Substitutions in a nanobody modelled against a Flavobacteriaceae lipocalin-like protein

A leucine on a short helix marked the chosen site on the target, a lipocalin-like protein from Flavobacteriaceae. Beside it lay strands rich in aromatic side chains. All structures and outcomes described here were model predictions, and none was tested experimentally.

Target sequence: MLITAQEKECFDIKNGKFKYLDSQSNEFIVKRIDSIQVDSCTTVNFVYHSKIHWKSECEYEMTVFKVNDSLYNQILGNVFEFKIMSIENNKIKLKTKTVNKKREMEYIMNILD

Starting nanobody: QVQLQESGGGLVQAGGSLRLSCAASGNTENINAMGWYRQAPGKEREFVASIDSDGDPYYADSVKGRFTISRDNAKNTVYLQMNSLKPEDTAVYYCAVLTDGSSGNSPYSVYWGQGTQVTVSS

Structure prediction before any mutation:
Amino acid sequence: MLITAQEKECFDIKNGKFKYLDSQSNEFIVKRIDSIQVDSCTTVNFVYHSKIHWKSECEYEMTVFKVNDSLYNQILGNVFEFKIMSIENNKIKLKTKTVNKKREMEYIMNILD
Amino acid sequence: QVQLQESGGGLVQAGGSLRLSCAASGNTENINAMGWYRQAPGKEREFVASIDSDGDPYYADSVKGRFTISRDNAKNTVYLQMNSLKPEDTAVYYCAVLTDGSSGNSPYSVYWGQGTQVTVSS
């Protein structure tokens, strides 16, 4: 069963540009094209690249495969599972967990044009 | 949440030494990397040195051979030993920590210290 948003469906956000804030209000800009996602922090020189594997219409797995600085090498290979809960008013509400820790987190990505 | 406490800055003559410390407390089990950035007046913040969870150090070219980063795993503390200091090293030095966002709003979070001033007089 899909979590229905009045404006967009999960298929519509397989590609695009988004943004989110971390818990310290650092902004991340997200670009997703052809199953590759790039997350770029705007406050520090931290950029990571992930492969996106869609498990169902509204669920995907993200695997980090590249970082912009060897400082961040420890995150290579990390896997996240996401479930899209809603898409409303250009906001994507997501549930996620780090596979290794099985903790669930919830965050919001804003859709950018 | 992670709290960072920096110390060890100050005024020193060229050729001298300082040792910076940054102690992390709180939810420290999710720390991936710890490091140092610096910002001189009118300039962009720049990378100085970092140490990953395996203890492998990384340095900017401008500080290689003069600065040494290390960590004390028991205290969750990173140290920057700065030797052969030059006036060009004058800056506010910031501790930075990358964490898993297990309690946050994102896959990864960056935490910053308040900064500590290092002034190298000629």

Residues were numbered sequentially along each chain, without an antibody numbering scheme. In the starting model, the binder's CDR1 and CDR2 loops met the helix at target Leu71 and Gln74, while CDR3 lay against the aromatic strands. Each variant was built on the best design so far and compared with it. Target residues are identified as such, and all others belong to the binder.

Variant 1. Asn32→Leu/Asn105→Gly replaced a CDR1 residue grazing target Gln74 and Ile75 and a CDR3 residue grazing target Leu21–Ser23, Glu106 and Tyr107. Predicted affinity was greatly raised, and both substitutions were carried forward. Both new residues remained peripheral, but framework Tyr37 gained a hydrogen bond to target Asp69 and packed against it and Leu71. The benefit may therefore have come indirectly, from better seating on the helix.

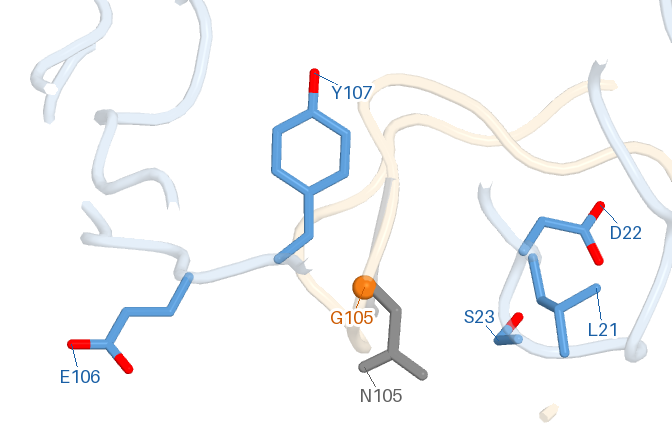
Asn105→Gly near target Leu21–Ser23, Glu106 and Tyr107, with the old side chain gray, the new residue orange and the target blue. Each close-up shows one of several predicted models, with close polar atoms joined by dashes; the text goes by what most predictions agree on, which may be fewer bonds.

Variant 2. Ala33→Ser/Ser103→Asp changed a CDR1 residue resting on target Leu71 and a CDR3 residue with no steady contact. Once these were adopted, the binder was predicted to bind more tightly, and both were kept. Ser33 preserved the packing and added hydrogen bonds to the target's Leu71 backbone and Gln74, while Asp103 only brushed target Ser23. A small hydroxyl plausibly suited the helix, although its effect was not isolated.

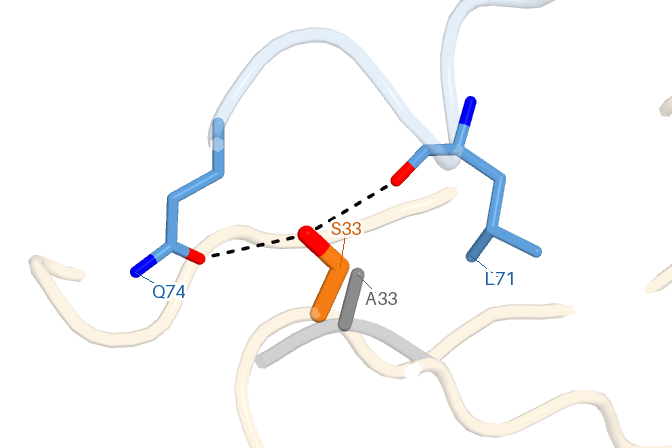
Ala33→Ser beside target Leu71 and Gln74.

Variant 3. Leu32→Asp/Leu98→Gln altered the leucine skirting target Gln74 and Ile75 and a CDR3 leucine packed against target Phe46 and Tyr72. With these in place, the binder was predicted to fall far short of the best design so far. No reliable binding arrangement emerged. A polar group may have been a poor substitute for leucine against the aromatic rings, but Asp32 could also have contributed.

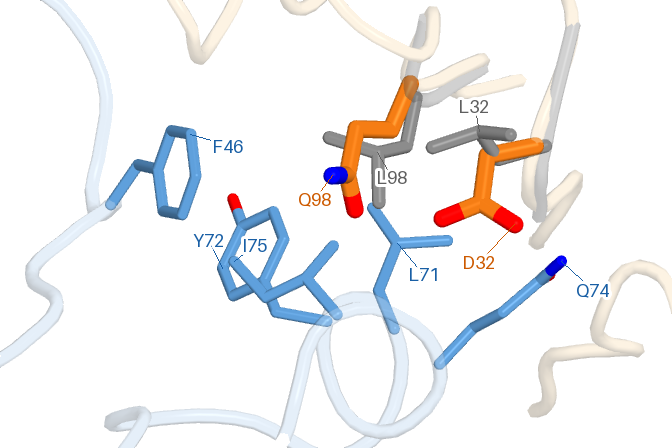
Leu98→Gln/Leu32→Asp laid onto the earlier pose, with target Phe46, Leu71, Tyr72, Gln74 and Ile75.

Variant 4. Ser53→Val/Ala96→Gly replaced a CDR2 serine hydrogen-bonded to target Gln74 through side chain and backbone, and a CDR3 alanine just reaching target Leu71. Computed affinity was sharply lowered. Neither new residue held a steady contact, and Ser33 lost its Leu71 packing and Gln74 bond. Removing the hydroxyl probably helped loosen the hold on the helix.

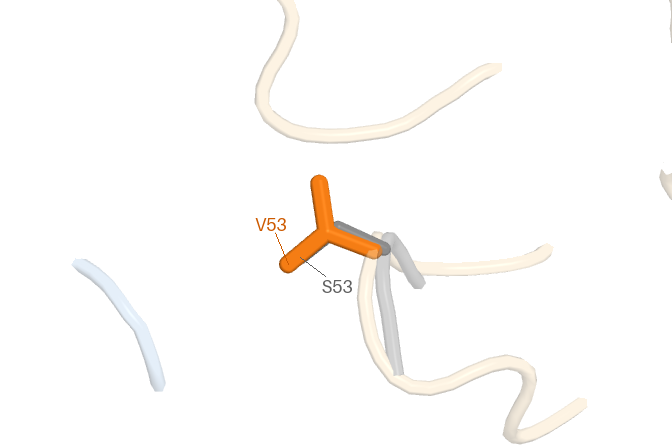
Ser53→Val, with the old binder laid onto the new pose and no target residue close enough to draw.

Variant 5. Gly105→Ser/Pro107→Leu changed the peripheral CDR3 glycine and a proline packed on target Tyr20, Phe80 and Tyr107. Modelled binding became tighter, and both were carried forward. Leu107 packed on target Phe80, Phe82 and Tyr107, suggesting that a longer hydrophobic side chain reached further among the aromatics, whereas Ser105 made only light contact. Framework Trp112 gained a hydrogen bond to the target's Val44 backbone, although Ser33 lost its bond to Gln74.

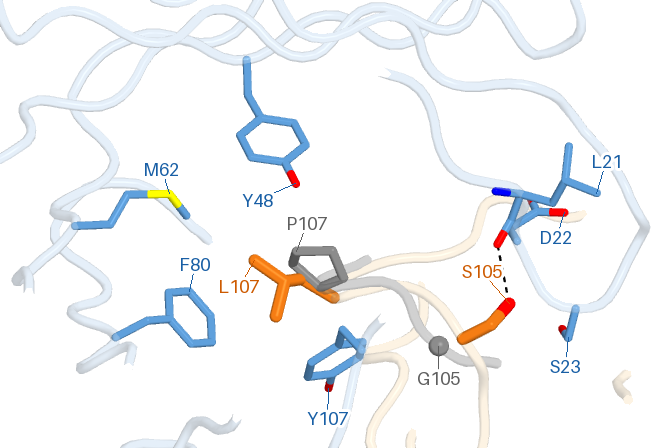
Pro107→Leu/Gly105→Ser with target Leu21–Ser23, Tyr48, Met62, Phe80 and Tyr107.

Variant 6. Ser33→Phe/Gly101→Leu enlarged the serine bonded to the target's Leu71 backbone and a CDR3 glycine grazing target Tyr107. The variant was predicted to underperform by a wide margin. Phe33 packed on target Leu71 and Tyr72, and Leu101 on target Phe80, Thr98 and Met105. However, the serine's hydrogen bond vanished and Tyr37 left target Asp69, so the bulk may have disturbed the seating.

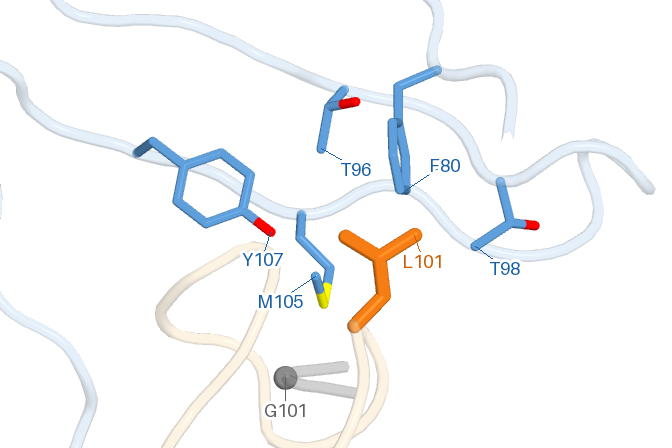
Gly101→Leu with target Phe80, Thr96, Thr98, Met105 and Tyr107.

Variant 7. Gly35→Ser/Ser106→Phe replaced a CDR1 glycine marginally touching target Leu71 and a CDR3 serine lying against target Tyr20 and Asp22. Predicted affinity dropped steeply. Phe106 packed on target Tyr20 and Tyr107, Ser35 found no steady partner, and the binder shifted, breaking the bonds from Ser33 and Tyr37 to the target's Leu71 and Asp69. Either position may have lacked room for a larger residue.

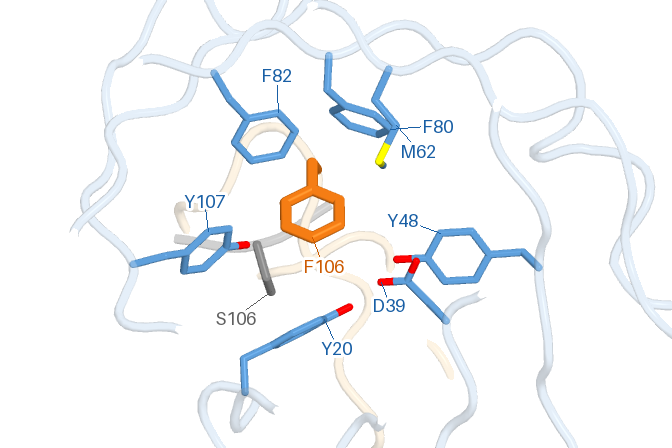
Ser106→Phe, with the old binder laid onto the new pose, among target Tyr20, Asp39, Tyr48, Met62, Phe80, Phe82 and Tyr107.

Variant 8. Ser53→Ala/Ser109→Thr changed the serine bonded to target Gln74 and a CDR3 serine skimming target Asp22–Gln24. The binder was then expected to bind more loosely. Ala53 made neither hydrogen bond and Thr109 remained peripheral, while Val110 lost its backbone bond to target Gln24. Together with variant 4, this suggested that the Ser53 hydroxyl mattered.

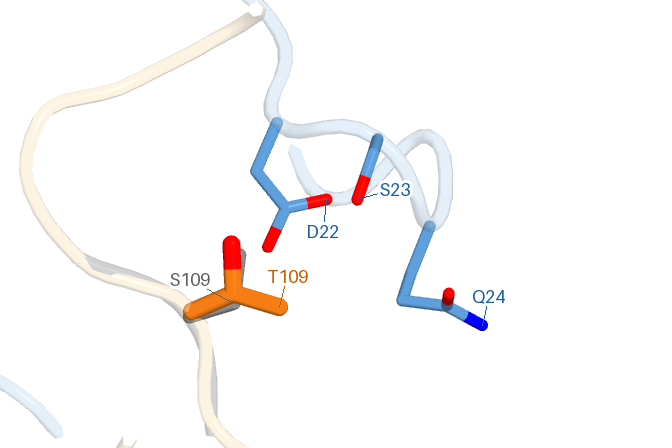
Ser109→Thr beside target Asp22, Ser23 and Gln24.

Variant 9. Gly35→Glu/Ser109→Leu enlarged two residues in light contact with target Leu71 and Asp22–Gln24, respectively. In the model, this variant trailed the best design so far badly. Glu35 hydrogen-bonded to target Tyr72 and Leu109 packed on target Asp22 and Gln24, but the Ser33 and Tyr37 bonds broke again. Both replacements of Gly35 shared that loss, suggesting that a side chain there displaced the binder.

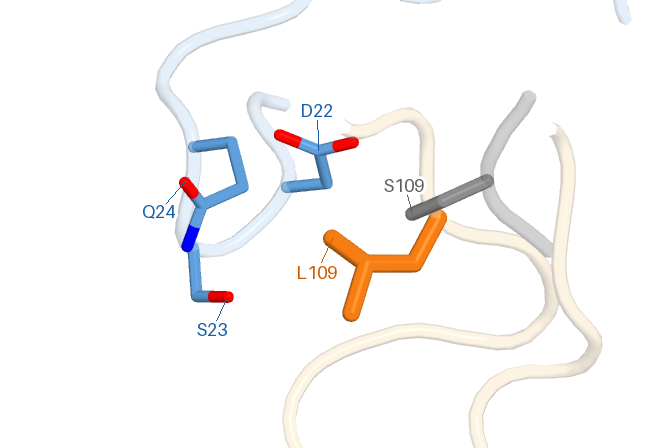
Ser109→Leu beside target Asp22, Ser23 and Gln24.

Variant 10. Leu32→Thr/Ser50→Tyr altered the peripheral CDR1 leucine and a CDR2 serine that bonded to the target's Ser70 backbone and packed on Leu71. Computed affinity was much reduced. Thr32 only grazed target Gln74, and Tyr50 packed on target Ser70 and Leu71 without the hydrogen bond. Trp112 lost target Val44. The ring was possibly too large to sit so close to the helix.

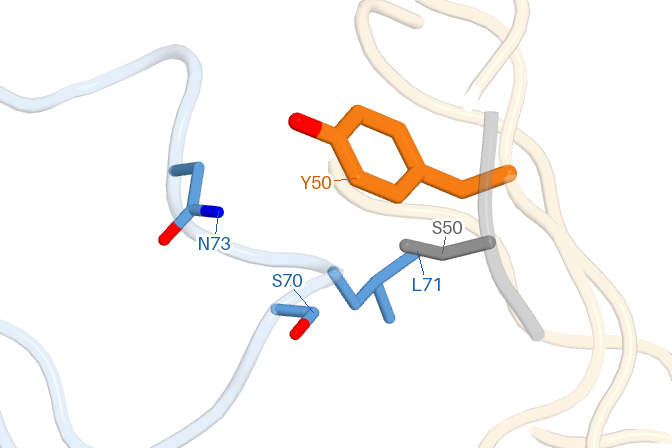
Ser50→Tyr with target Ser70, Leu71 and Asn73.

Variant 11. Asp100→Glu/Ser102→Val changed a CDR3 aspartate salt-bridged to target Lys101 and a serine brushing target Lys101 and Met105. The binder was predicted to bind about as before, and the pair was not retained. Glu100 kept the salt bridge and Val102 stayed marginal. The flexible lysine could presumably accommodate either length of acid.

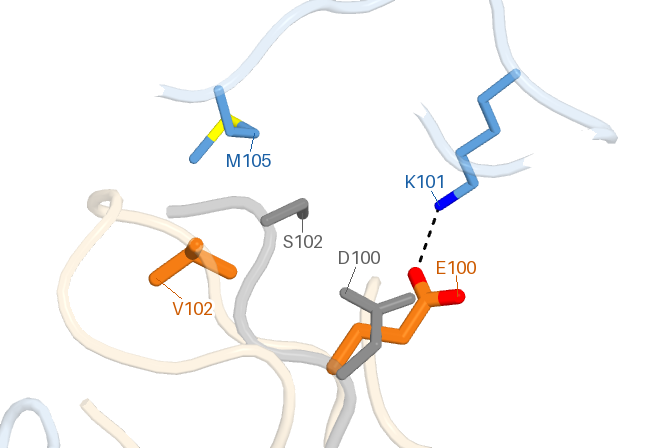
Asp100→Glu/Ser102→Val with target Lys101 and Met105.

Variant 12. Gly101→Thr/Tyr111→Trp replaced the glycine near target Tyr107 and a CDR3 tyrosine that bonded to target Ser23 and packed on Gln24. The variant roughly matched the best design so far in predicted binding and was not kept. Trp111 retained the packing without the hydrogen bond, and Thr101 lightly touched target Arg103 and Tyr107. The bond to Ser23 thus seemed dispensable.

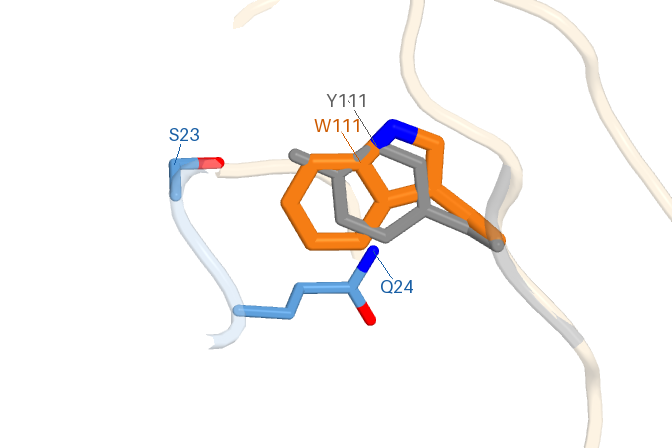
Tyr111→Trp beside target Ser23 and Gln24.

Variant 13. Leu98→Glu/Asp103→Trp changed the leucine against target Phe46 and Tyr72 and an aspartate now grazing target Met105. Predicted affinity fell drastically. As in variant 3, the model could not place the binder reliably. Both variants made position 98 polar, pointing to a need for hydrophobic packing there, although the bulky Trp103 could not be excluded as a cause.

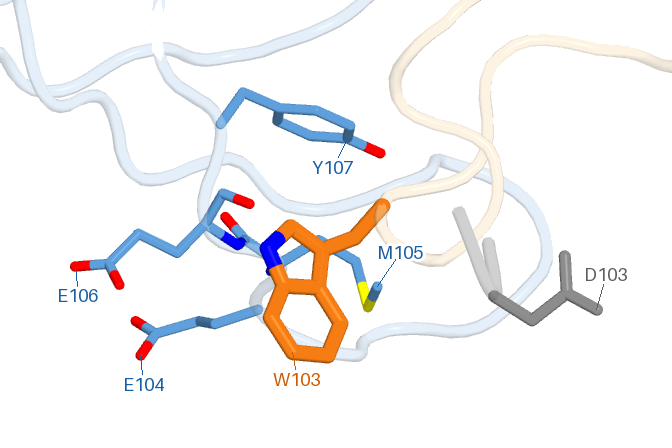
Asp103→Trp laid onto the earlier pose, with target Glu104, Met105, Glu106 and Tyr107.

Variant 14. Ser50→Phe/Ser102→Tyr replaced the serine bonded to the target's Ser70 backbone and the one near target Lys101 and Met105. Modelled binding became far looser. Tyr102 packed on target Met105 and Tyr107 and made a backbone bond to Arg103. Phe50 touched target Leu71 but could not hydrogen-bond through its ring, and the Ser33 and Tyr37 bonds were lost, again suggesting crowding at the helix.

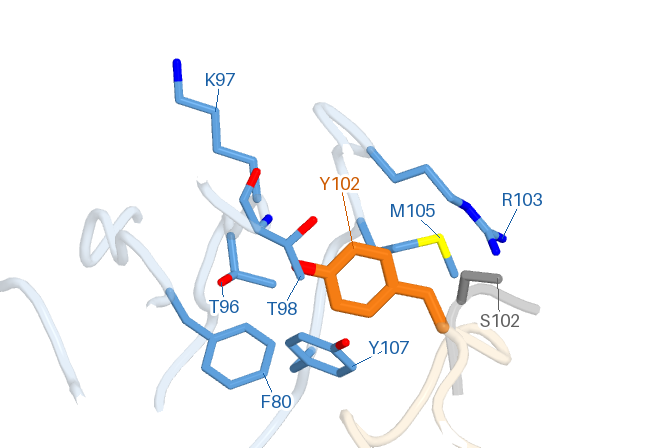
Ser102→Tyr with target Phe80, Thr96–Thr98, Arg103, Met105 and Tyr107.

Variant 15. Tyr58→Gly/Ser106→Asp changed a CDR2 tyrosine packed on target Ser70 and Asn73 and the serine against target Tyr20 and Asp22. The variant was predicted to underperform the best design so far. Gly58 scarcely reached Ser70, and Asp106 hydrogen-bonded to target Ser23 but sat close to the like-charged Asp22. Lost packing, repulsion or both probably outweighed the new bonds.

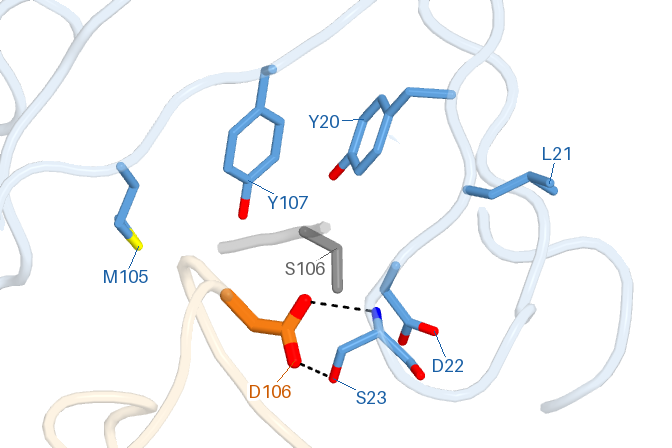
Ser106→Asp with target Tyr20–Ser23, Met105 and Tyr107.

Variant 16. Ser50→Asp/Asp52→Arg altered the serine bonded to the target's Ser70 backbone and a CDR2 aspartate resting on target Gln74. Computed affinity was greatly lowered. Arg52 took over the Ser70 bond and both new residues packed on target Leu71, while Ser33 lost its hold there. Like both aromatics, aspartate at position 50 failed to keep serine's bond, suggesting that the spot suited a small hydroxyl.

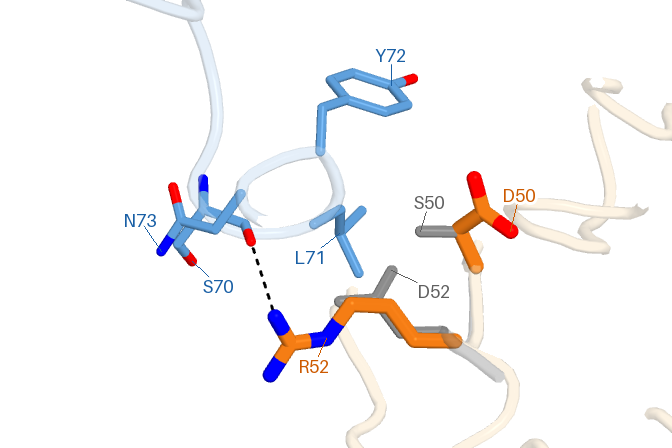
Asp52→Arg/Ser50→Asp, with the old binder laid onto the new pose, beside target Ser70–Asn73.

Variant 17. Asp52→Asn/Tyr108→Trp changed the aspartate on target Gln74 and a CDR3 tyrosine that packed among target Phe46, Tyr48, Ile75 and Phe80 and bonded to Asn78. The binder was expected to bind much more loosely. Both new residues kept their packing partners, but the Asn78 bond disappeared, and Val110 and Trp112 lost contacts with target Val44. The pocket probably fitted tyrosine's size and hydroxyl better, though the loss of charge at position 52 was not tested separately.

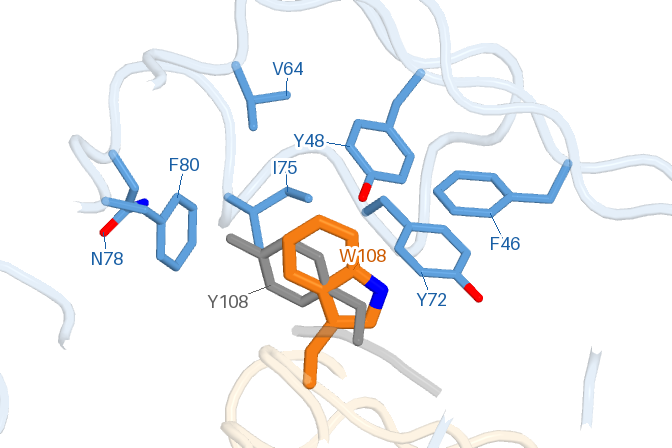
Tyr108→Trp among target Phe46, Tyr48, Val64, Tyr72, Ile75, Asn78 and Phe80.

The best design overall was variant 5, which carried Asn32→Leu/Ala33→Ser/Ser103→Asp/Asn105→Ser/Pro107→Leu. It was predicted to bind far better than the starting nanobody, with a confidently modelled interface.

Final sequence: QVQLQESGGGLVQAGGSLRLSCAASGNTENILSMGWYRQAPGKEREFVASIDSDGDPYYADSVKGRFTISRDNAKNTVYLQMNSLKPEDTAVYYCAVLTDGSDGSSLYSVYWGQGTQVTVSS

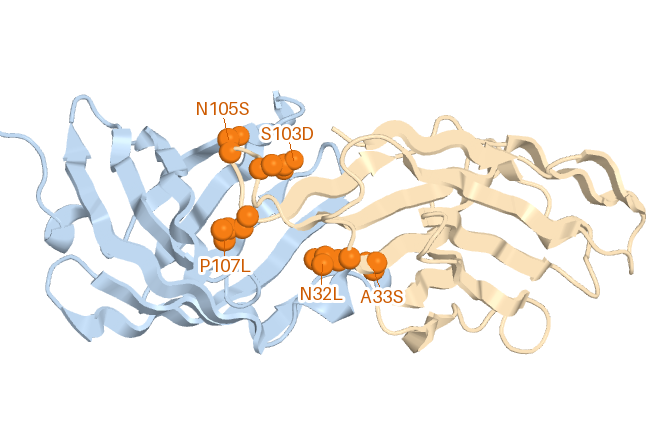
The final complex, with the target pale blue, the binder pale orange and side chains differing from the start as orange spheres.

Because substitutions came in pairs, preferences at single positions remained inferences. At the target's Asp69–Gln74 stretch, the predictions favored small serines at binder positions 33, 50 and 53 for hydrogen bonding, glycine at 35, and tyrosines at 37 and 58 against target Asp69 and Ser70. On the aromatic surface, they favored leucine at 98 against target Phe46 and Tyr72, leucine at 107 against Phe80, Phe82 and Tyr107, and tyrosine at 108 with its bond to Asn78. Binder Val110 and Trp112 covered target Val44. Either acid served at position 100 opposite target Lys101, and either aromatic tried served at 111.

The predictions disfavored bulk around target Leu71, polar residues at binder position 98, and a large ring or an acid at 106 near target Asp22. New contacts generally did not compensate when the binder lost its hydrogen bonds at the helix.